# Side-chain replacements in a nanobody against a universal stress protein

The target is a universal stress protein from Eubacteriales.

Target sequence: MNYKVLVGITIQENSRRLIAEGFNLSQSIDAPLHILHIRKGETIFDRPESSELLSDLFAYGGELGGEVHFLCSNNIPETITSFIKENDITHLVIGETPNGNSISPGSSVYEQLKSQIGDIEIVVLPREIIEDKMA

Starting nanobody, numbered sequentially along its chain: QLQLVESGGGLVQAGGSMRLSCAASGFIPSMEMGWHRQAPGKQRELVAKIYLNVAKLDDSVKGRFTISRDNTKNTVYLQMNSLKVEDTAVYYCAATTFSPGGKYTYWGQGTQVTVSS

Computed backbone of the complex, before any changes:
């Protein structure tokens, strides 16, 4: 079985923990690591270079041997579903959040992924476990 | 220092079942937990491992063994069903941490499993 791990991140400090946990999973199952950020919008051609945090997160993911991906979309559920299918992703790691930007059990995006990609393993990390105290 | 203590081994007839337990002296939810075994004269081999409730079993035990964990008890289990004489070995609990520079594995002392014909 050829496994592939995808970590879906937002531009938050706790996304560093998601990347670390995705790396650990990728090592545990001997799988390549992929890291994806989807920004709301129609095109990447006018992408601002303003987020130092995103650059740091991608650099961290790359340091761990991950392949980093940045996409723009006005339909995040369809975009992540297409990415998973096109790249044969088998394990998706995401964080639990109260807003609509993360995939959680019971969300419409979670249900869409399970219905369209029946064999996908979705790992949802609680915010409290993945957040470290910063000095 | 993390310590791992296996229990539950012993003598069982072929076709029987046995459950091994591994109690950890520290927090294990962020670690890969696993079971390895070593038969006489053979190299230690992976039997099963689990991380973030994602389990992987060696093909030789797939469908017969199950690995699970109870984070509230810092304990990992190996349920062994349909045991065969070739499953006879010392079974070791392992806990592994990962870093960019490699990995580090803590080992238990092992528990003997003997399957009689």
């Amino acid at each position: 079985m050829n496994y592939k791990v995808l970590v879906g991140i937002t531009i938050q400090e706790n996304s560093r923990r998601l990347i670390a946990e995705g790396f650990n999973l990728s090592q545990s199952i001997d799988a390549p690591l992929h890291i994806l950020h989807i920004r709301k919008g129609e095109t990447i051609f006018d992408r601002p270079e303003s987020s130092e945090l995103l650059s740091d997160l991608f650099a961290y993911g790359g340091e761990l041997g991950g392949e980093v991906h940045f996409l723009c979309s006005n339909n995040i559920p369809e975009t992540i579903t297409s990415f998973i299918k096109e790249n044969d992703i088998t394990h998706l790691v995401i964080g639990e959040t109260p807003n609509g930007n993360s995939i959680s059990p019971g969300s419409s995006v979670y249900e869409q992924l399970k219905s369209q990609i029946g064999d996908i393993e979705i790992v949802v990390l609680p915010r409290e476990i993945i957040e470290d105290k910063m000095a | 220092q993390l310590q791992l203590v296996e229990s539950g081994g012993g003598l069982v007839q072929a076709g029987g079942s046995m459950r091994l337990s591994c109690a950890a002296s520290g927090f294990i939810p962020s670690m890969e937990m696993g079971w390895h075994r070593q038969a006489p004269g053979k190299q230690r081999e992976l039997v099963a491992k689990i991380y973030l409730n994602v389990a992987k079993l060696d093909d030789s035990v797939k469908g017969r063994f199950t690995i699970s964990r109870d984070n509230t008890k810092n304990t990992v289990y190996l349920q062994m069903n349909s045991l065969k004489v070739e499953d006879t070995a010392v079974y070791y609990c392992a806990a592994t941490t990962f870093s960019p520079g490699g990995k580090y594995t803590y080992w238990g002392q092992g528990t003997q499993v003997t399957v009689s014909s």

Every structure and effect on binding here is a computed best guess, not a measurement.

## Threonine in place of Asn53

May I ask whether threonine in place of the nanobody's Asn53 is bad news for binding? No, it's predicted to be good news. This CDR2 asparagine has no steady target contact, while threonine grazes the target's strand residues Glu121 and Val123. Its methyl group may suit that surface, or its branching may steady the loop. This mutant becomes the baseline, the design that further replacements build on.

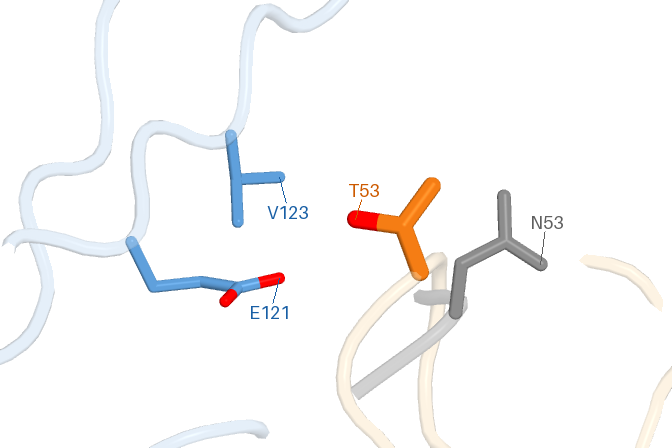
Threonine (orange) replaces Asn53 (gray) beside the target's Glu121 and Val123 (blue). These views use one predicted model apiece and draw its polar contacts as dashes; only those that persist from model to model count as bonds in the text.

## Aspartate in place of Glu32

Is binding lost with aspartate in place of Glu32? Yes, predicted binding declines sharply. Glu32, in CDR1, hydrogen-bonds to Ser28 on a target helix, whereas the mutant has no reliable placement. Aspartate keeps the charge but is one carbon shorter, perhaps too short for that bond and too polar to pack instead.

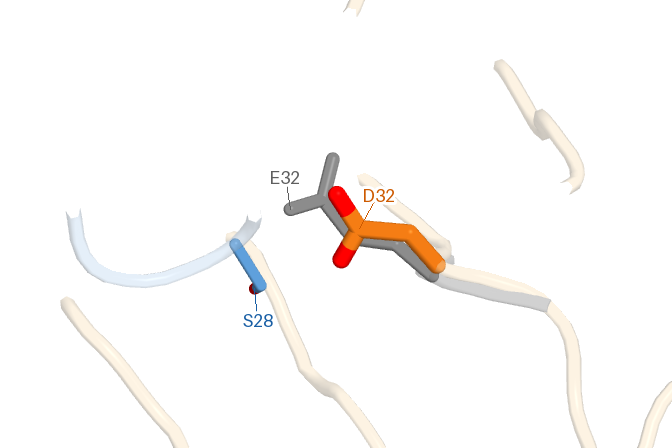
Aspartate replaces Glu32, overlaid on the baseline pose near the target's Ser28.

## Tyrosine in place of Leu57

Is tyrosine in place of Leu57 harmful or helpful? Very harmful, the prediction suggests. Leu57, in CDR2, makes no consistent target contact, yet the mutant cannot be placed with confidence. The contacts don't explain why.

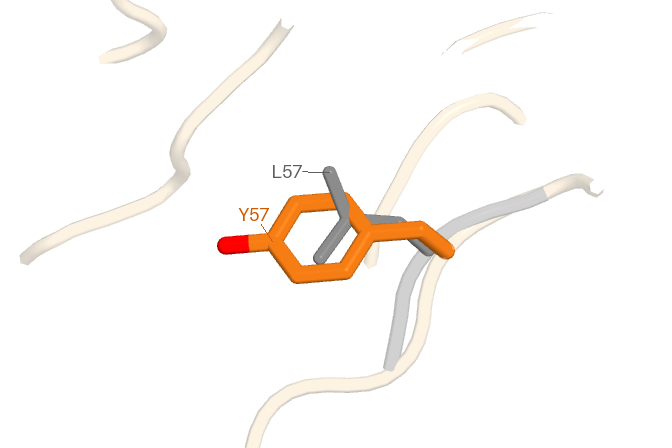
Tyrosine replaces Leu57, overlaid on the baseline pose with no target residue nearby.

## Asparagine in place of Glu32

Should I expect asparagine in place of Glu32 to leave binding intact, or change it? Expect a change, much for the worse. No convincing complex remains. Asparagine can form hydrogen bonds, but like aspartate it may fall short of the target's Ser28, which glutamate reaches.

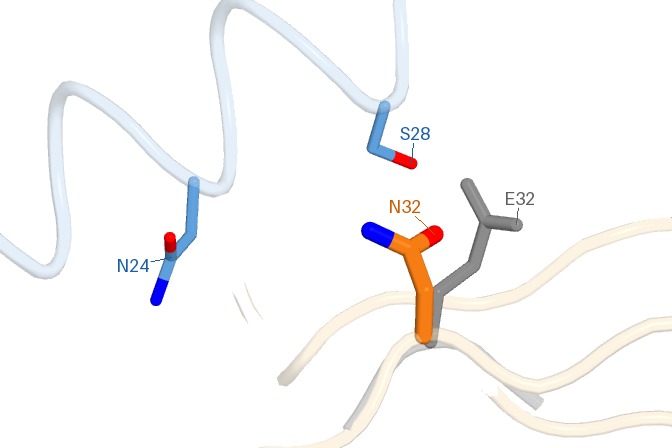
Asparagine replaces Glu32, overlaid on the baseline pose near the target's Asn24 and Ser28.

## Proline in place of Ser99

Should I prioritize proline in place of Ser99 when choosing binders to make? No, predicted binding falls steeply. Ser99, in CDR3, only brushes the target's Phe23, and the mutant's placement is uncertain. Proline restricts the backbone and might misalign the neighboring Phe98 and Pro100, which both rest against the target.

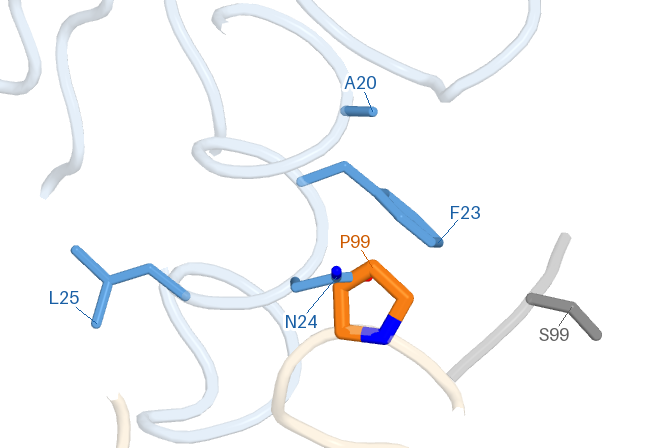
Proline replaces Ser99, overlaid on the baseline pose near the target's Ala20, Phe23, Asn24 and Leu25.

## Proline in place of Phe98

Is proline in place of Phe98 bad news, if I may ask? Yes, very bad news for predicted binding. The nanobody's Phe98 lies against the target's helix at Asn24, Gln27 and Ser28, while the mutant finds no dependable pose. Proline probably cannot cover that patch, and it may also bend the loop.

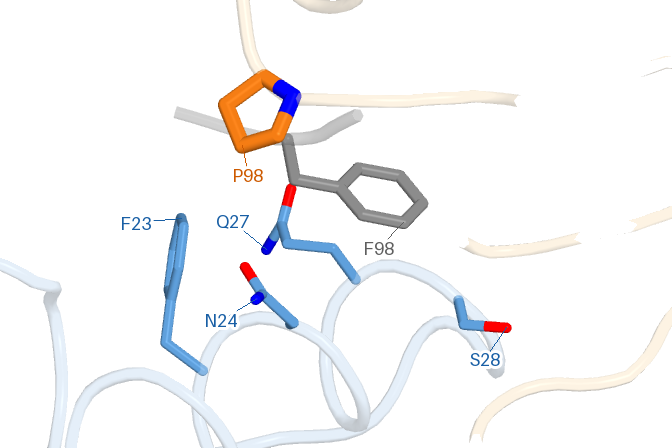
Proline replaces Phe98, overlaid on the baseline pose near the target's Phe23, Asn24, Gln27 and Ser28.

## Arginine in place of Phe98

Is binding lost with arginine in place of Phe98? Yes, computed binding drops heavily. The ring's packing against the target's Asn24, Gln27 and Ser28 gives way to an uncertain pose. Although these residues are polar, they seem to prefer a flat, neutral face to a flexible, charged chain.

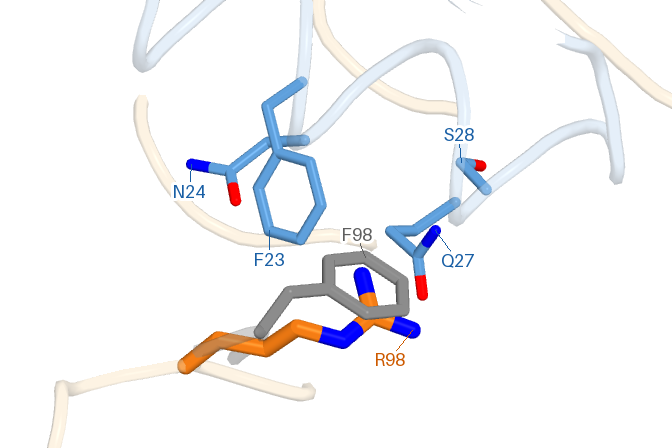
Arginine replaces Phe98 near the target's Phe23, Asn24, Gln27 and Ser28.

## Glycine in place of Ser99

Is glycine in place of Ser99 harmful or helpful? Very harmful, as modelled. Serine's light touch on the target's Phe23 seems too little to explain why the mutant has no trustworthy placement. Glycine loosens a backbone where proline stiffens it, so serine may matter mainly for loop shape.

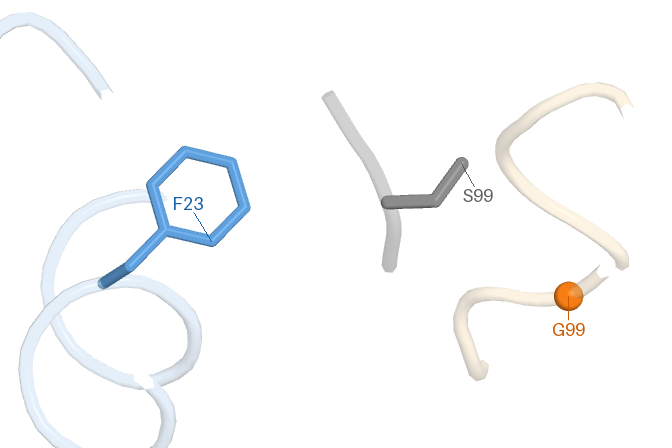
Glycine replaces Ser99, overlaid on the baseline pose near the target's Phe23.

## Histidine in place of Tyr51

Should I expect histidine in place of Tyr51 to preserve binding or change it? Expect a large change for the worse. Tyr51, in CDR2, hydrogen-bonds to the target's Glu21 and Asn24 and presses against Asn24, Leu25 and Ser28. With histidine no clear pose emerges, perhaps because its smaller ring cannot span those partners.

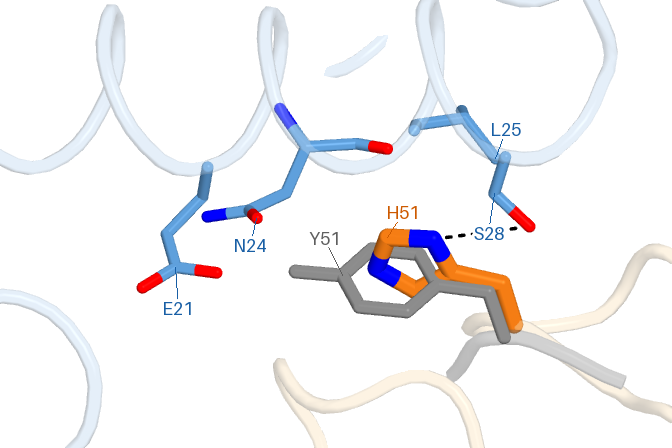
Histidine replaces Tyr51 near the target's Glu21, Asn24, Leu25 and Ser28.

## Alanine in place of Glu32

Should I prioritize alanine in place of Glu32? No, predicted binding falls far below the baseline. A methyl group cannot make glutamate's hydrogen bond to the target's Ser28 and is probably too small to compensate by packing. The mutant's position on the target is unresolved.

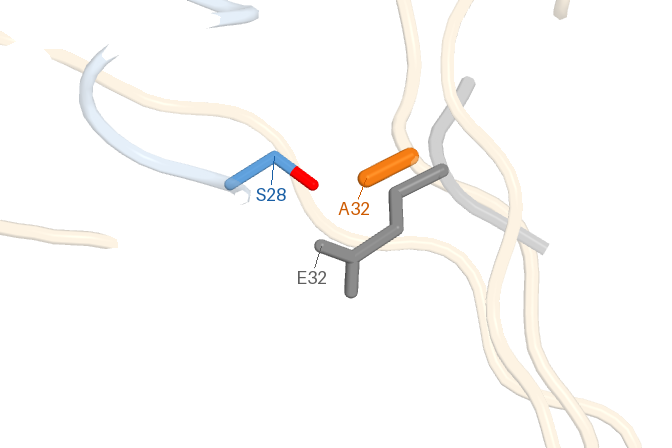
Alanine replaces Glu32 near the target's Ser28.

## Aspartate in place of Pro29

May I ask whether aspartate in place of Pro29 is bad news? No, it's good news for predicted binding. Neither residue at this CDR1 position touches the target consistently, so direct contacts don't explain the gain. Asp29 joins Thr53 in the baseline.

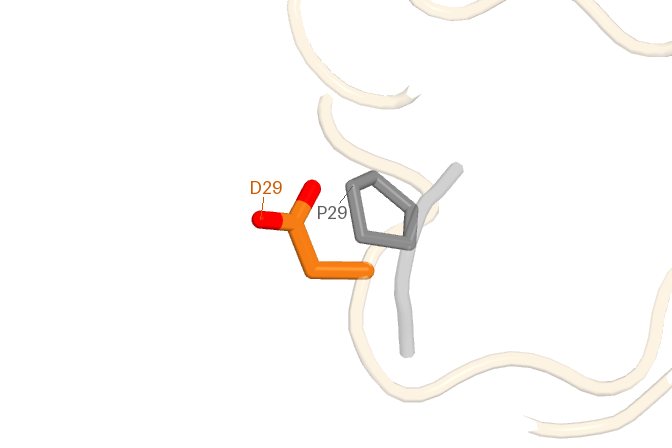
Aspartate replaces Pro29, with no target residue close enough to draw.

## Valine in place of Phe98

Is binding lost with valine in place of Phe98? Yes, modelled binding declines greatly. Valine packs against the target's Asn24 and makes a backbone hydrogen bond to it, but gives up the ring's contacts with Gln27 and Ser28. The baseline's hydrogen bond from nanobody Ser30 to target Glu21 also disappears. Being hydrophobic apparently isn't enough without the ring's breadth.

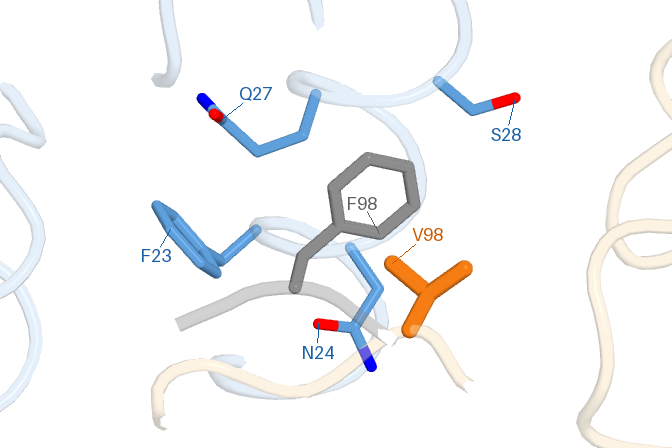
Valine replaces Phe98 near the target's Phe23, Asn24, Gln27 and Ser28.

## Arginine in place of Phe98, with Asp29 present

Is arginine in place of Phe98 harmful or helpful on this newer baseline? Again very harmful, by prediction. Arginine merely skims the target's Asn24, Gln27 and Ser28, where phenylalanine packs, and the nanobody's Ser30 loses its bond to target Glu21. Length seems a poor substitute for shape.

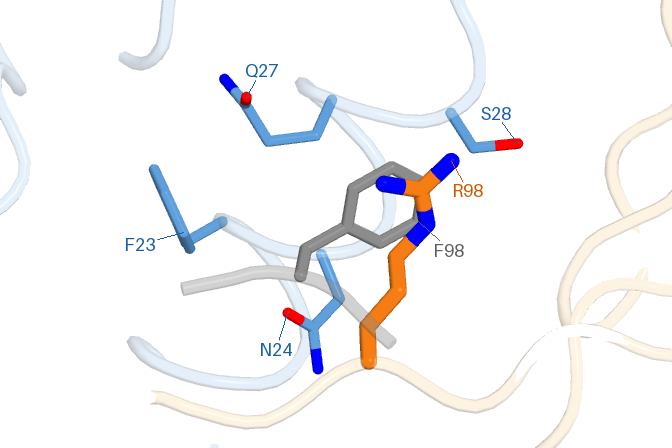
Arginine replaces Phe98 beside the target's Phe23, Asn24, Gln27 and Ser28.

## Threonine in place of Ser30

Should I expect threonine in place of Ser30 to leave binding intact? No, expect a change for the worse. In CDR1, serine hydrogen-bonds to the target's Glu21, whereas threonine only leans on it. The added methyl may turn the hydroxyl away and offers little to a charged partner.

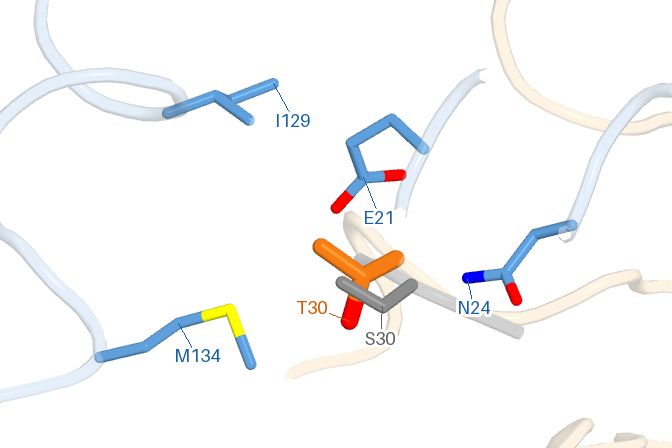
Threonine replaces Ser30 near the target's Glu21, Asn24, Ile129 and Met134.

## Leucine in place of Lys56

Should I prioritize leucine in place of Lys56? Yes, predicted binding rises. This CDR2 lysine hardly meets the target's Tyr3 and Ile29, while leucine nestles against both. A nonpolar side chain plausibly suits that aromatic and aliphatic pair, and the gain comes even though nanobody Ser30 loses its bond to target Glu21. Leu56 enters the baseline.

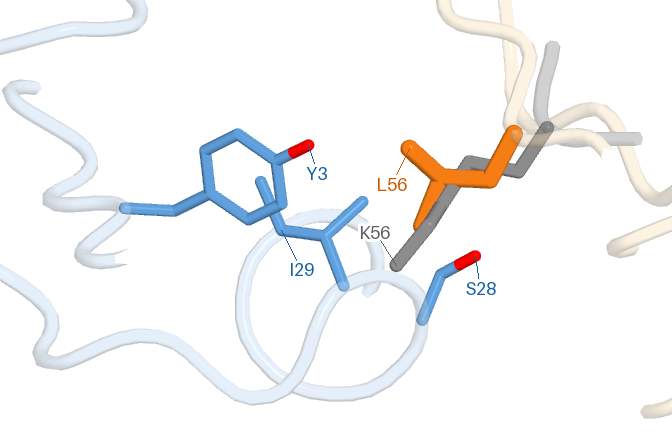
Leucine replaces Lys56 near the target's Tyr3, Ser28 and Ile29.

## Glutamine in place of Phe98

Might glutamine in place of Phe98 be bad news for binding? Yes, it's predicted to be. Glutamine keeps the packing against the target's Asn24 but not against Gln27 or Ser28. The pose shifts, and the nanobody's Pro100 leaves the target's Leu64, suggesting that the ring helps seat CDR3.

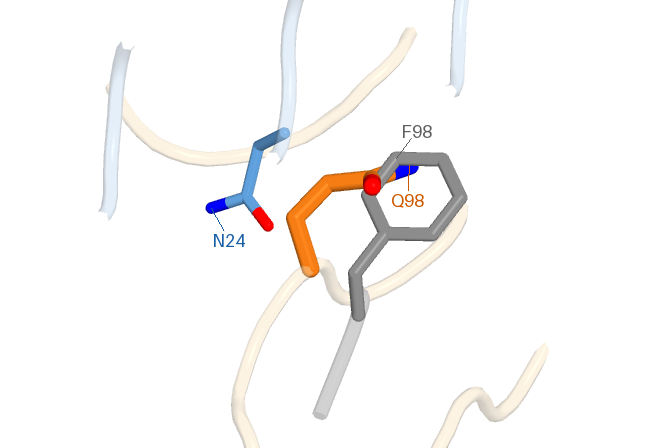
Glutamine replaces Phe98 near the target's Asn24, with the baseline overlaid on the mutant's pose.

## Leucine in place of Glu32

Is binding lost with leucine in place of Glu32? No, predicted binding is roughly preserved. Leucine trades the hydrogen bond to the target's Ser28 for packing against it, so nonpolar bulk can apparently stand in for that bond. The baseline has changed since the other replacements here, which may also contribute to the tolerance. Glu32 stays.

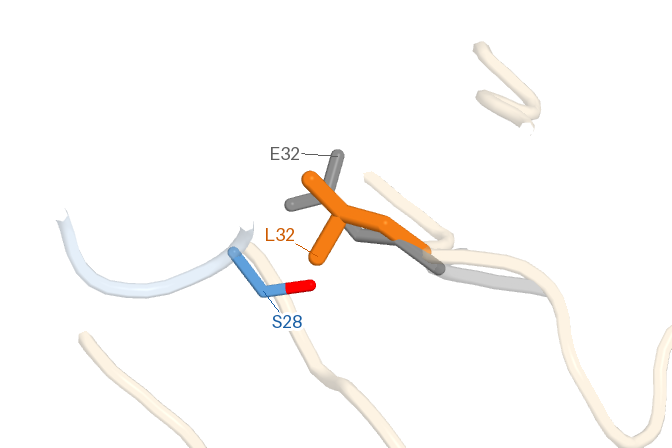
Leucine replaces Glu32 near the target's Ser28.

## Phenylalanine in place of Tyr51

Is phenylalanine in place of Tyr51 harmful or helpful? Very harmful, according to the prediction. The ring still lies against the target's Asn24 and Leu25 and adds Ser28, but the hydrogen bonds to Glu21 and Asn24 are gone. Nanobody Ser30 regains its bond to target Glu21 without making up the loss, which points to tyrosine's hydroxyl as an anchor.

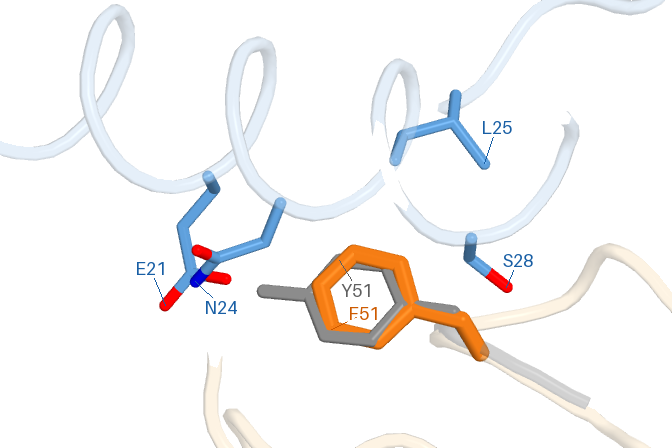
Phenylalanine replaces Tyr51 near the target's Glu21, Asn24, Leu25 and Ser28.

## What this target wants from a binder

The best design carries threonine in place of Asn53, aspartate in place of Pro29 and leucine in place of Lys56. It is predicted to bind far better than the start, with moderate confidence in the modelled interface.

Final sequence: QLQLVESGGGLVQAGGSMRLSCAASGFIDSMEMGWHRQAPGKQRELVAKIYLTVALLDDSVKGRFTISRDNTKNTVYLQMNSLKVEDTAVYYCAATTFSPGGKYTYWGQGTQVTVSS

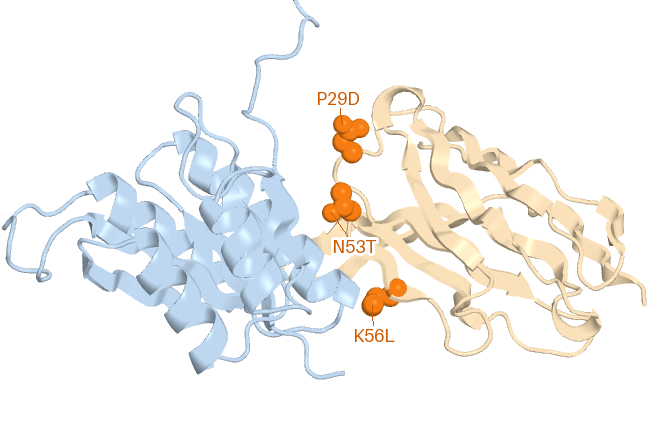
The final complex shows the target in pale blue, the nanobody in pale orange and the replaced side chains as orange spheres.

The predictions favor two aromatic nanobody residues against the target's helix: Tyr51, with its hydrogen bonds to Glu21 and Asn24, and Phe98, covering Asn24, Gln27 and Ser28. Nanobody position 32 can engage the target's Ser28 through glutamate's hydrogen bond or leucine's packing, while the nanobody's Lys49 bonds to that serine's backbone.

Around this core, the favored contacts are mostly nonpolar. The nanobody's Leu56 meets target Tyr3 and Ile29. Its Leu52, Val54 and Pro100, none of them varied here, also pack: Leu52 against target Val123 and Leu125, Val54 against target Leu25, His91 and Glu121, and Pro100 against target Leu64.

Elsewhere in the nanobody, the predictions favor Asp29, Thr53 and Leu57 despite little or no target contact, and serine over threonine at position 30. They argue against short polar residues or alanine at 32, proline or glycine at 99, tyrosine at 57, and giving up either the ring at 98 or the hydroxyl at 51.